# Designing a minibinder against a Penicillium MADS-box protein

The target is a MADS-box domain-containing protein from Penicillium, possibly just one domain of it.

Target sequence: MAALKTTRSKNSSTRKLMHQKQYRRKANMLKKASEYSKMCDADVCVGIRMRETGQVHILSADSSGFWAFLISQLSSYYPTPTVMTDRDLEKTREETVSREQR

Starting binder: EELSEEEEEKKMKIGIKAAKEQVKKLPKDEQKEFKEELKGVSKEQIKENLRKNIKVFKKHGLNEKEQGFFYLLSLMLLILVIRSRRAKAAQ

This is the structural model for those sequences.
């Protein structure tokens, strides 16, 4: 029991930093996709496959729902894909910009 | 608005043929795996998938080229999902 926990402890902070880097990079990519979607009146979907784990992440700036059915087909994919939309980014931004001072 | 069963069957055959043509571009061992996985998909699953695709075609006003592209993607995704679940079961 103890040996398994010691081994995993060694890599904990490295995994956390990698996860934060991946999230920020995905959010930046989605911001660009959202800008394109709005400026060019386009439906944008980005698929990301992590080669080590097979984990899929989907980024969607797709207000018309053109890509929605294909994304829904992937809900049964293993491991289950994560989905991030431009609405998700707006929610996070609103929570960050709190105006308690006024 | 609704396609006849004959028209559905024709679209299904065209889509499956297109998917097989894309698979021919892969290494031969991957082609064999794809063919085995395709045999594991029932005709009813494929027909249901087509009907859902037809709803998308109508909703977004897709022309014939767009329909062909979209349906090919949908078929390839259906197989990809089955492959991912088989890989899990083999672990």
């Amino acid at each position: 029991m103890a040996a398994l926990k010691t081994t995993r402890s060694k890599n904990s902070s490295t995994r956390k930093l990698m996860h934060q880097k991946q999230y920020r990079r995905k959010a930046n990519m989605l911001k660009k996709a959202s800008e394109y979607s709005k400026m060019c009146d386009a439906d944008v979907c980005v698929g990301i496959r992590m080669r080590e784990t097979g984990q899929v992440h989907i980024l969607s700036a797709d207000s018309s729902g053109f890509w929605a059915f294909l994304i829904s087909q992937l809900s049964s994919y293993y491991p289950t894909p994560t989905v991030m939309t431009d609405r998700d980014l707006e929610k996070t931004r609103e929570e960050t910009v709190s105006r308690e001072q006024r | 608005e609704e396609l006849s069963e004959e028209e559905e069957e024709k679209k299904m055959k065209i889509g499956i043929k297109a998917a097989k043509e894309q698979v021919k571009k892969l290494p031969k061992d991957e082609q064999k795996e794809f063919k085995e996985e395709l045999k594991g998909v029932s005709k009813e699953q494929i027909k249901e998938n087509l009907r859902k695709n037809i709803k998308v075609f109508k909703k977004h006003g897709l022309n014939e080229k767009e329909q062909g592209f979209f349906y090919l993607l949908s078929l390839m995704l259906l197989i990809l999902v089955i492959r991912s679940r088989r890989a899990k079961a083999a672990q």

All the structures and outcomes here are computed predictions, and none is an experimental measurement.

## Helices 3 and 4 and the loop between them

The first variant makes L62A and L78I in the starting binder, and the predicted consequence is weaker binding. Binder Leu62, in the loop, rests against target Phe66, while Leu78 on helix 4 only grazes target Gln73. The variant cannot be placed reliably on the target. Alanine may leave Phe66 less covered, but the two changes cannot be separated. The starting binder remains the working design.

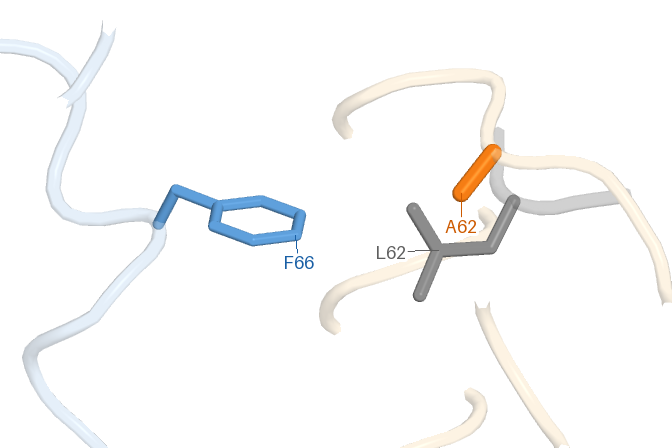
L62A beside target Phe66, with the old side chain in gray, the new one in orange and the target in blue. Here and below, any dashes link polar atoms that lie close in one sampled model; the text follows the consensus of the predictions, so the two can differ.

When F70Y and S84G go into the working design, modelled binding weakens. On helix 4, Tyr70 gains a hydrogen bond to the backbone of target Phe66 but loses target Phe69. Gly84 gives up serine's packing against target Tyr77 and Tyr78 and its bond to the Tyr78 backbone. Nearby binder residues Val81 and Lys88 also lose contacts, which suggests that flexible glycine loosens this end of the helix.

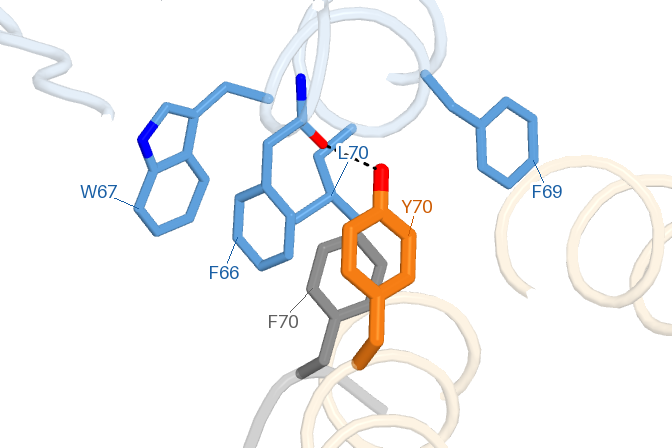
F70Y with target Phe66, Trp67, Phe69 and Leu70.

For N53Y, L78F and L80F together, the computed verdict is strongly destabilizing for binding. Binder Asn53, on helix 3, and Leu78 originally just brush the target, while Leu80 lies against target Tyr77. Three added rings may be too much bulk, though there is no dependable complex to confirm it.

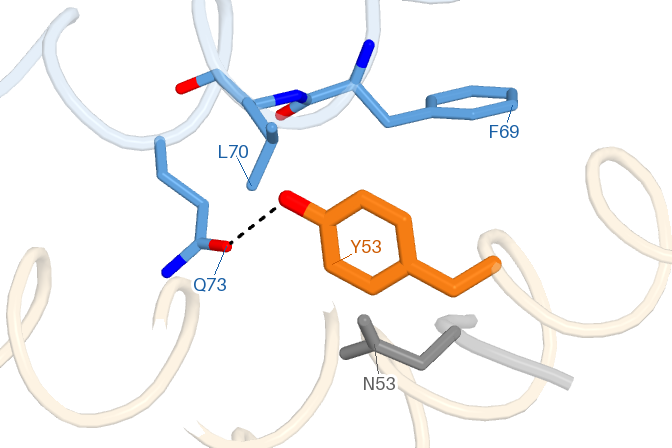
N53Y near target Phe69, Leu70 and Gln73.

If we introduce N53W alone, we see looser predicted binding. Tryptophan turns a glancing contact with target Phe69 into packing against both Phe69 and Leu70, and binder Asn49 and Phe70 gain contacts too. These gains do not explain the result, and they show that a busier interface need not be a better one.

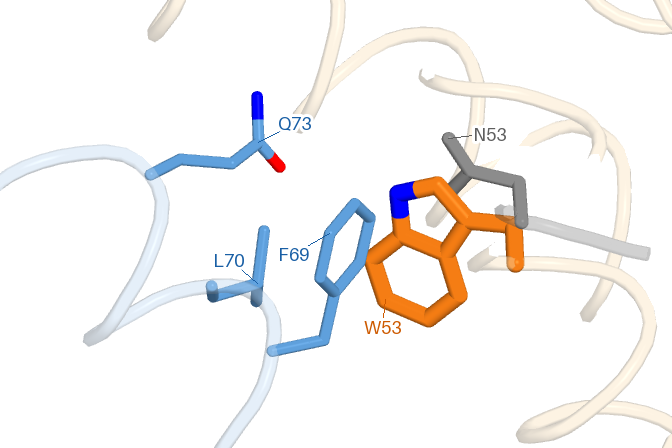
N53W near target Phe69, Leu70 and Gln73.

## Helix 4 along target Leu70 to Tyr78

The expected consequence of S84L with R85T is much weaker binding. Binder Ser84 and Arg85 hydrogen-bond to the backbones of target Tyr78 and Ser76, respectively. Leucine has no hydroxyl and threonine lacks arginine's reach, so both bonds are plausibly lost, although the variant's position on the target is uncertain.

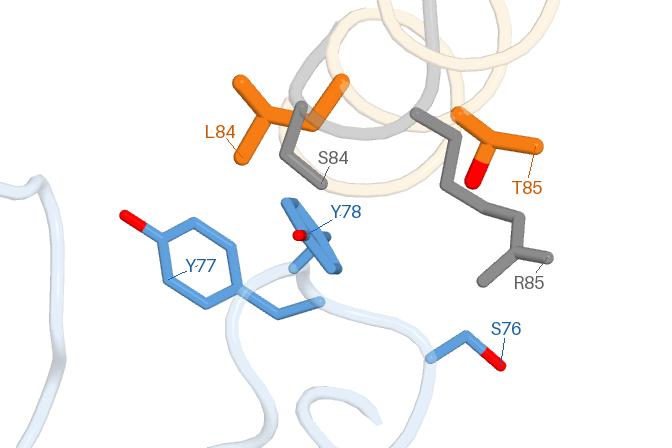
S84L and R85T with target Ser76, Tyr77 and Tyr78.

When K11E and L77I are introduced, predicted binding improves. Binder position 11, on helix 1, has no lasting target contact with either residue. Ile77 keeps leucine's contacts with target Leu70 and Leu74 and adds Gln73, while binder Val81 lets go of Leu74. Isoleucine branches closer to the backbone and may fit this surface better, but the charge reversal at 11 could also contribute. Both changes enter the working design.

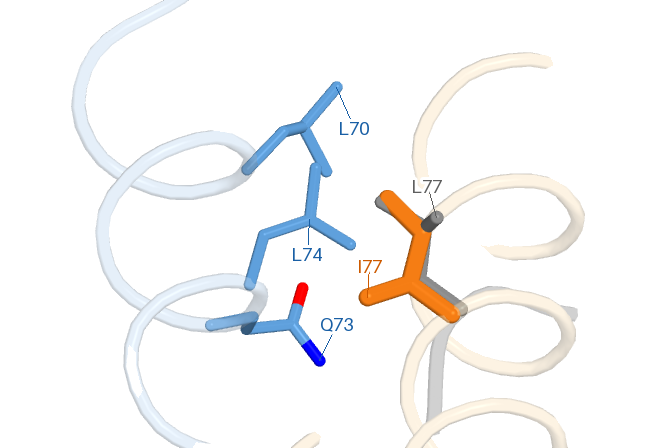
L77I among target Leu70, Gln73 and Leu74.

The next variant combines N49T, F70W and S74I, and the verdict is a large loss of predicted binding. In the working design, Asn49 skims target Phe69 and Gln73, Phe70 sits against target Phe66 and Leu70, and Ser74 hydrogen-bonds to target Gln73. No trustworthy arrangement emerges for the variant. Losing serine's hydroxyl and enlarging the ring at 70 are both reasonable suspects.

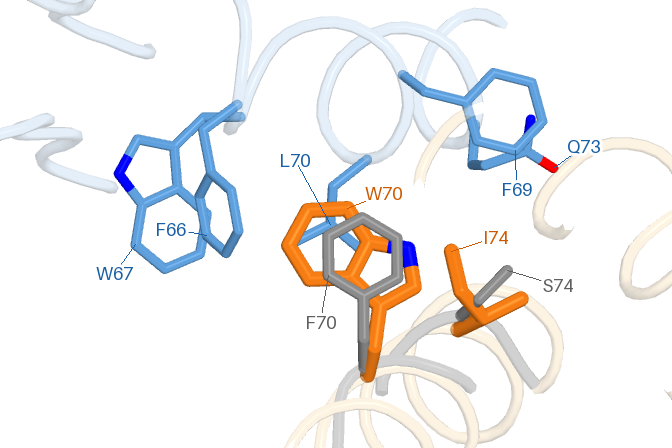
F70W and S74I with target Phe66, Trp67, Phe69, Leu70 and Gln73.

If we make K59L, L80A and R85K, modelled binding loosens. Binder Leu59 loses a faint contact with target Ser64, and position 80 remains only marginally in touch with target Tyr77. Lys85 still meets target Ser76 but lacks arginine's hydrogen bond to its backbone. That is the clearest loss, hinting that positive charge alone is not enough here.

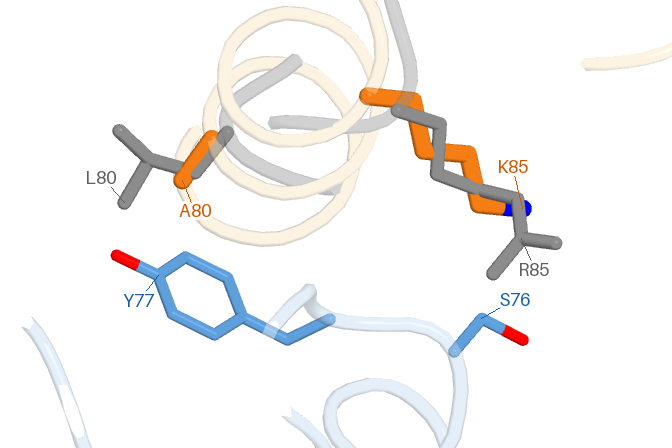
R85K and L80A with target Ser76 and Tyr77.

## Around target Ser64 to Leu70

The predicted consequence of H60Y with L73I is essentially unchanged binding. His60, on binder helix 3, lies against target Ser64 and Phe66. Tyrosine keeps the Phe66 packing and hydrogen-bonds to the backbone of target Ser64, Gly65 and Phe66, while Ile73 meets target Leu70 as leucine does. The new bonds may only repay the cost of displacing water, or the changes may offset each other. Neither is kept.

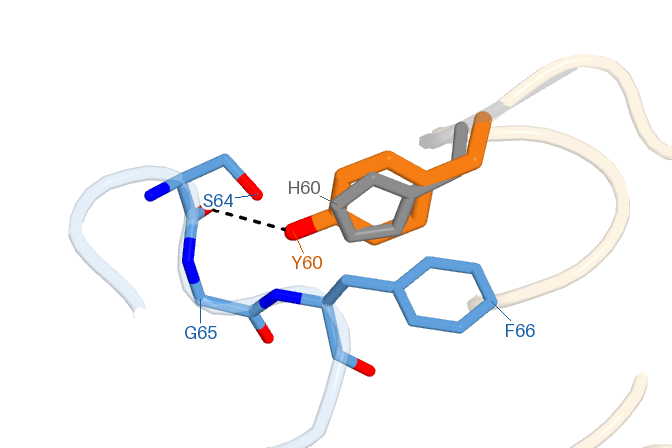
H60Y beside target Ser64, Gly65 and Phe66.

When L73E, S74Y and S84T go in, computed binding is greatly weakened, and the binder finds no well-defined placement. Glutamate puts a charge where binder Leu73 covers the hydrophobic target Leu70. Tyrosine replaces the small serine that bonds to target Gln73, and threonine adds a methyl group beside target Tyr77 and Tyr78. Any of these could be responsible.

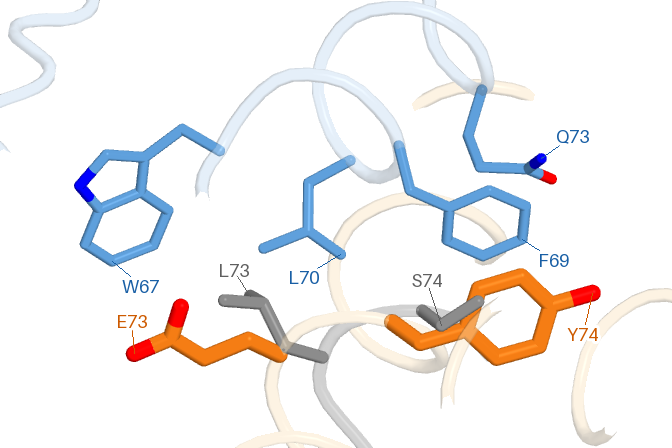
S74Y and L73E with target Trp67, Phe69, Leu70 and Gln73.

For F70Y on its own, the modelled verdict is stabilizing for binding. The binder's ring still lies against target Phe66 and Leu70, and its new hydroxyl can account for an added hydrogen bond to the Phe66 backbone. Binder Lys59 also gains a bond to the backbone of target Ser64. Tyrosine seems to add a polar anchor without sacrificing packing, and it joins the working design. This points to S84G as the liability in the earlier pairing, although the background has since changed.

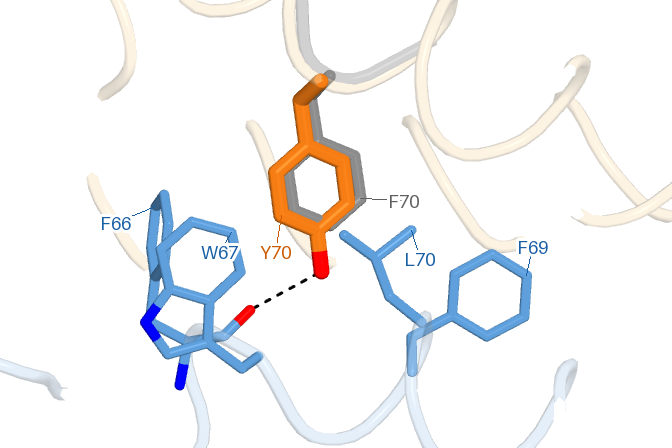
F70Y with target Phe66, Trp67, Phe69 and Leu70.

If we add H60F, L62M and E64L, we see tighter predicted binding. Binder Phe60 covers target Gly65 as well as Ser64 and Phe66, and Met62 keeps the contact with Phe66. Binder Leu64, on helix 4, makes no consistent target contact, just like the glutamate it replaces. The gain comes despite the loss of the Lys59 hydrogen bond. Better nonpolar coverage of the target loop is a plausible reason, but no single change can be credited. All three are carried forward.

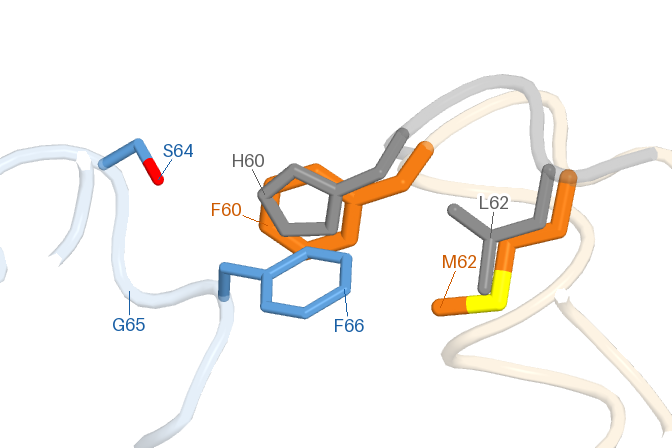
H60F and L62M beside target Ser64, Gly65 and Phe66.

The expected consequence of K52R with Y70W is far weaker binding. On helix 3, Arg52 leans on target Phe69 just as lysine does. Binder Trp70 keeps target Phe66 and Leu70 and reaches Trp67, but the bond to the Phe66 backbone disappears. Extra ring surface seems a poor substitute for the hydroxyl, though arginine may share the blame.

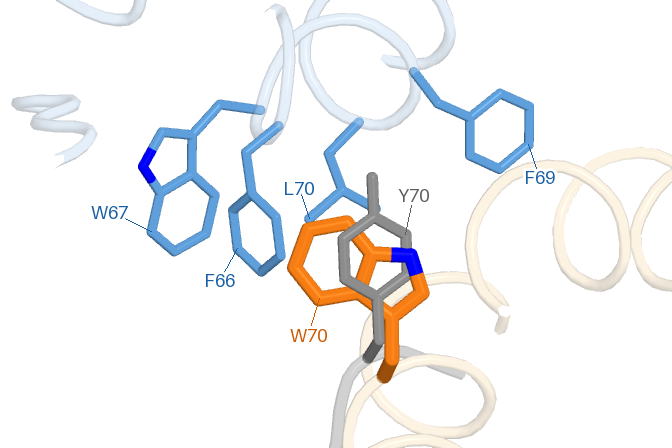
Y70W with target Phe66, Trp67, Phe69 and Leu70.

## The side chains facing target Phe69 and Phe66

When K52Y and L73A are introduced, predicted binding drops sharply. Binder Tyr52 maintains the contact with target Phe69, whereas Ala73 hardly reaches target Leu70. Trimming leucine to a methyl group probably leaves a gap in the hydrophobic packing, although a cost from Tyr52 cannot be excluded.

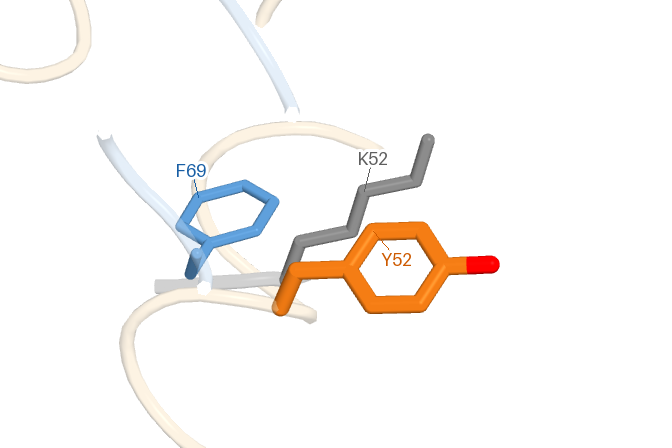
K52Y beside target Phe69.

For N53D with R85H, the computed verdict is strongly destabilizing for binding. Binder Asn53 sits against target Phe69 in the working design, and aspartate keeps only a trace of that contact. His85 preserves the bond to the backbone of target Ser76. Elsewhere, binder Asn49 gains a hydrogen bond to target Gln73, while Tyr70 loses its bond to target Phe66. That loss, or a negative charge beside an aromatic ring, could explain the drop.

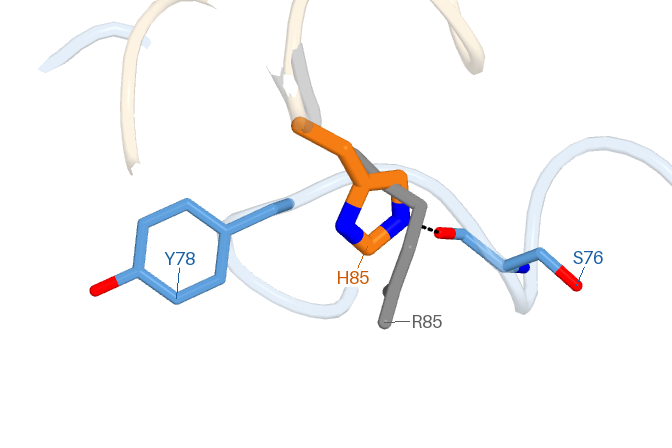
R85H with target Ser76 and Tyr78.

If we introduce N49A and F60M, modelled binding is looser. Binder Ala49 loses a light touch on target Gln73. Met60 holds on to target Phe66 but no longer covers Ser64 or Gly65, which suggests that a flat ring spans this loop better than a flexible chain. The effect of Ala49 is not isolated.

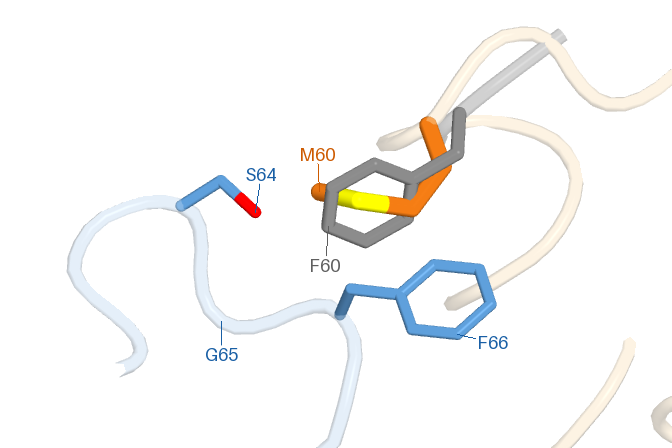
F60M beside target Ser64, Gly65 and Phe66.

The predicted consequence of Y70R is much weaker binding, with no reliable bound structure. Binder Tyr70 both packs against target Phe66 and Leu70 and bonds to the Phe66 backbone. Arginine can donate hydrogen bonds, but it lacks the ring and brings a charge that probably suits this nonpolar patch poorly. The working design keeps tyrosine.

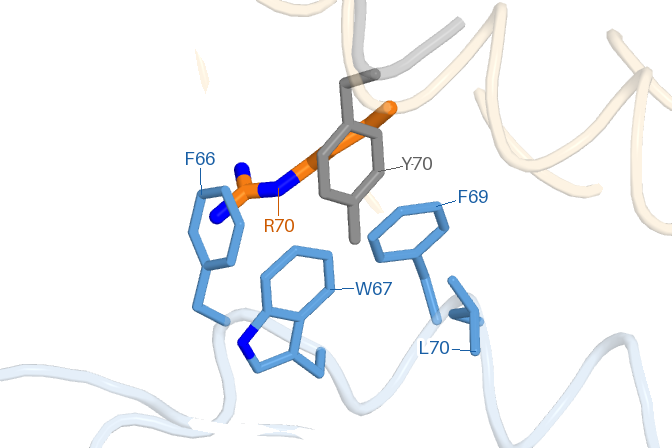
Y70R with target Phe66, Trp67, Phe69 and Leu70.

## The whole interface

The best design carries K11E, H60F, L62M, E64L, F70Y and L77I. Its interface is modelled with confidence, and it is predicted to bind far better than the starting binder.

Final binder: EELSEEEEEKEMKIGIKAAKEQVKKLPKDEQKEFKEELKGVSKEQIKENLRKNIKVFKKFGMNLKEQGFYYLLSLMILILVIRSRRAKAAQ

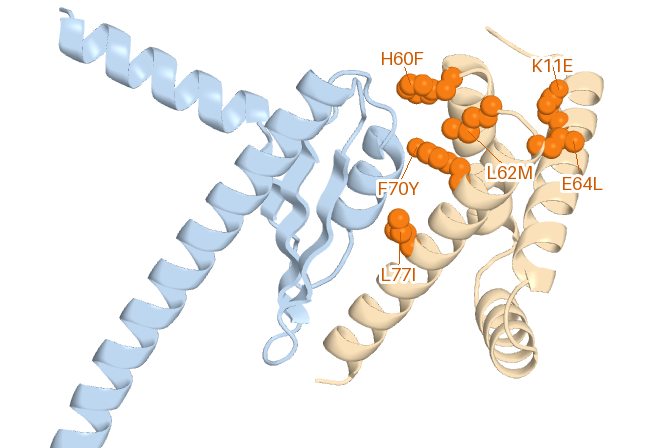
The final complex, with the target in pale blue, the binder in pale orange and the side chains that differ from the start as orange spheres.

The predictions favor a binder that covers target Phe66, Phe69, Leu70 and Leu74 with closely fitting side chains. The firmest preference is for tyrosine at binder position 70, where it supplies both a ring and a hydrogen bond to the target backbone. Around it, the favored binder has an aromatic Phe60 and a nonpolar Met62 over the target loop, with aliphatic Leu73 and Ile77 against the target helix. Binder Lys52, Asn53 and Val56 surround target Phe69.

Farther along helix 4, the predictions favor keeping the polar contacts: small serines at 74 and 84 for target Gln73 and the Tyr78 backbone, and Arg85 for the backbone of target Ser76. Binder Val81 and Lys88 add packing against target Tyr77 and Tyr78, respectively.

Single changes argue against arginine at binder position 70 and tryptophan at 53. With less certainty, because they come from combined changes, the predictions also favor avoiding tryptophan at 70, acidic residues at 53 or 73, alanine at 62 or 73, bulky residues at 74, and replacements for Ser84 or Arg85.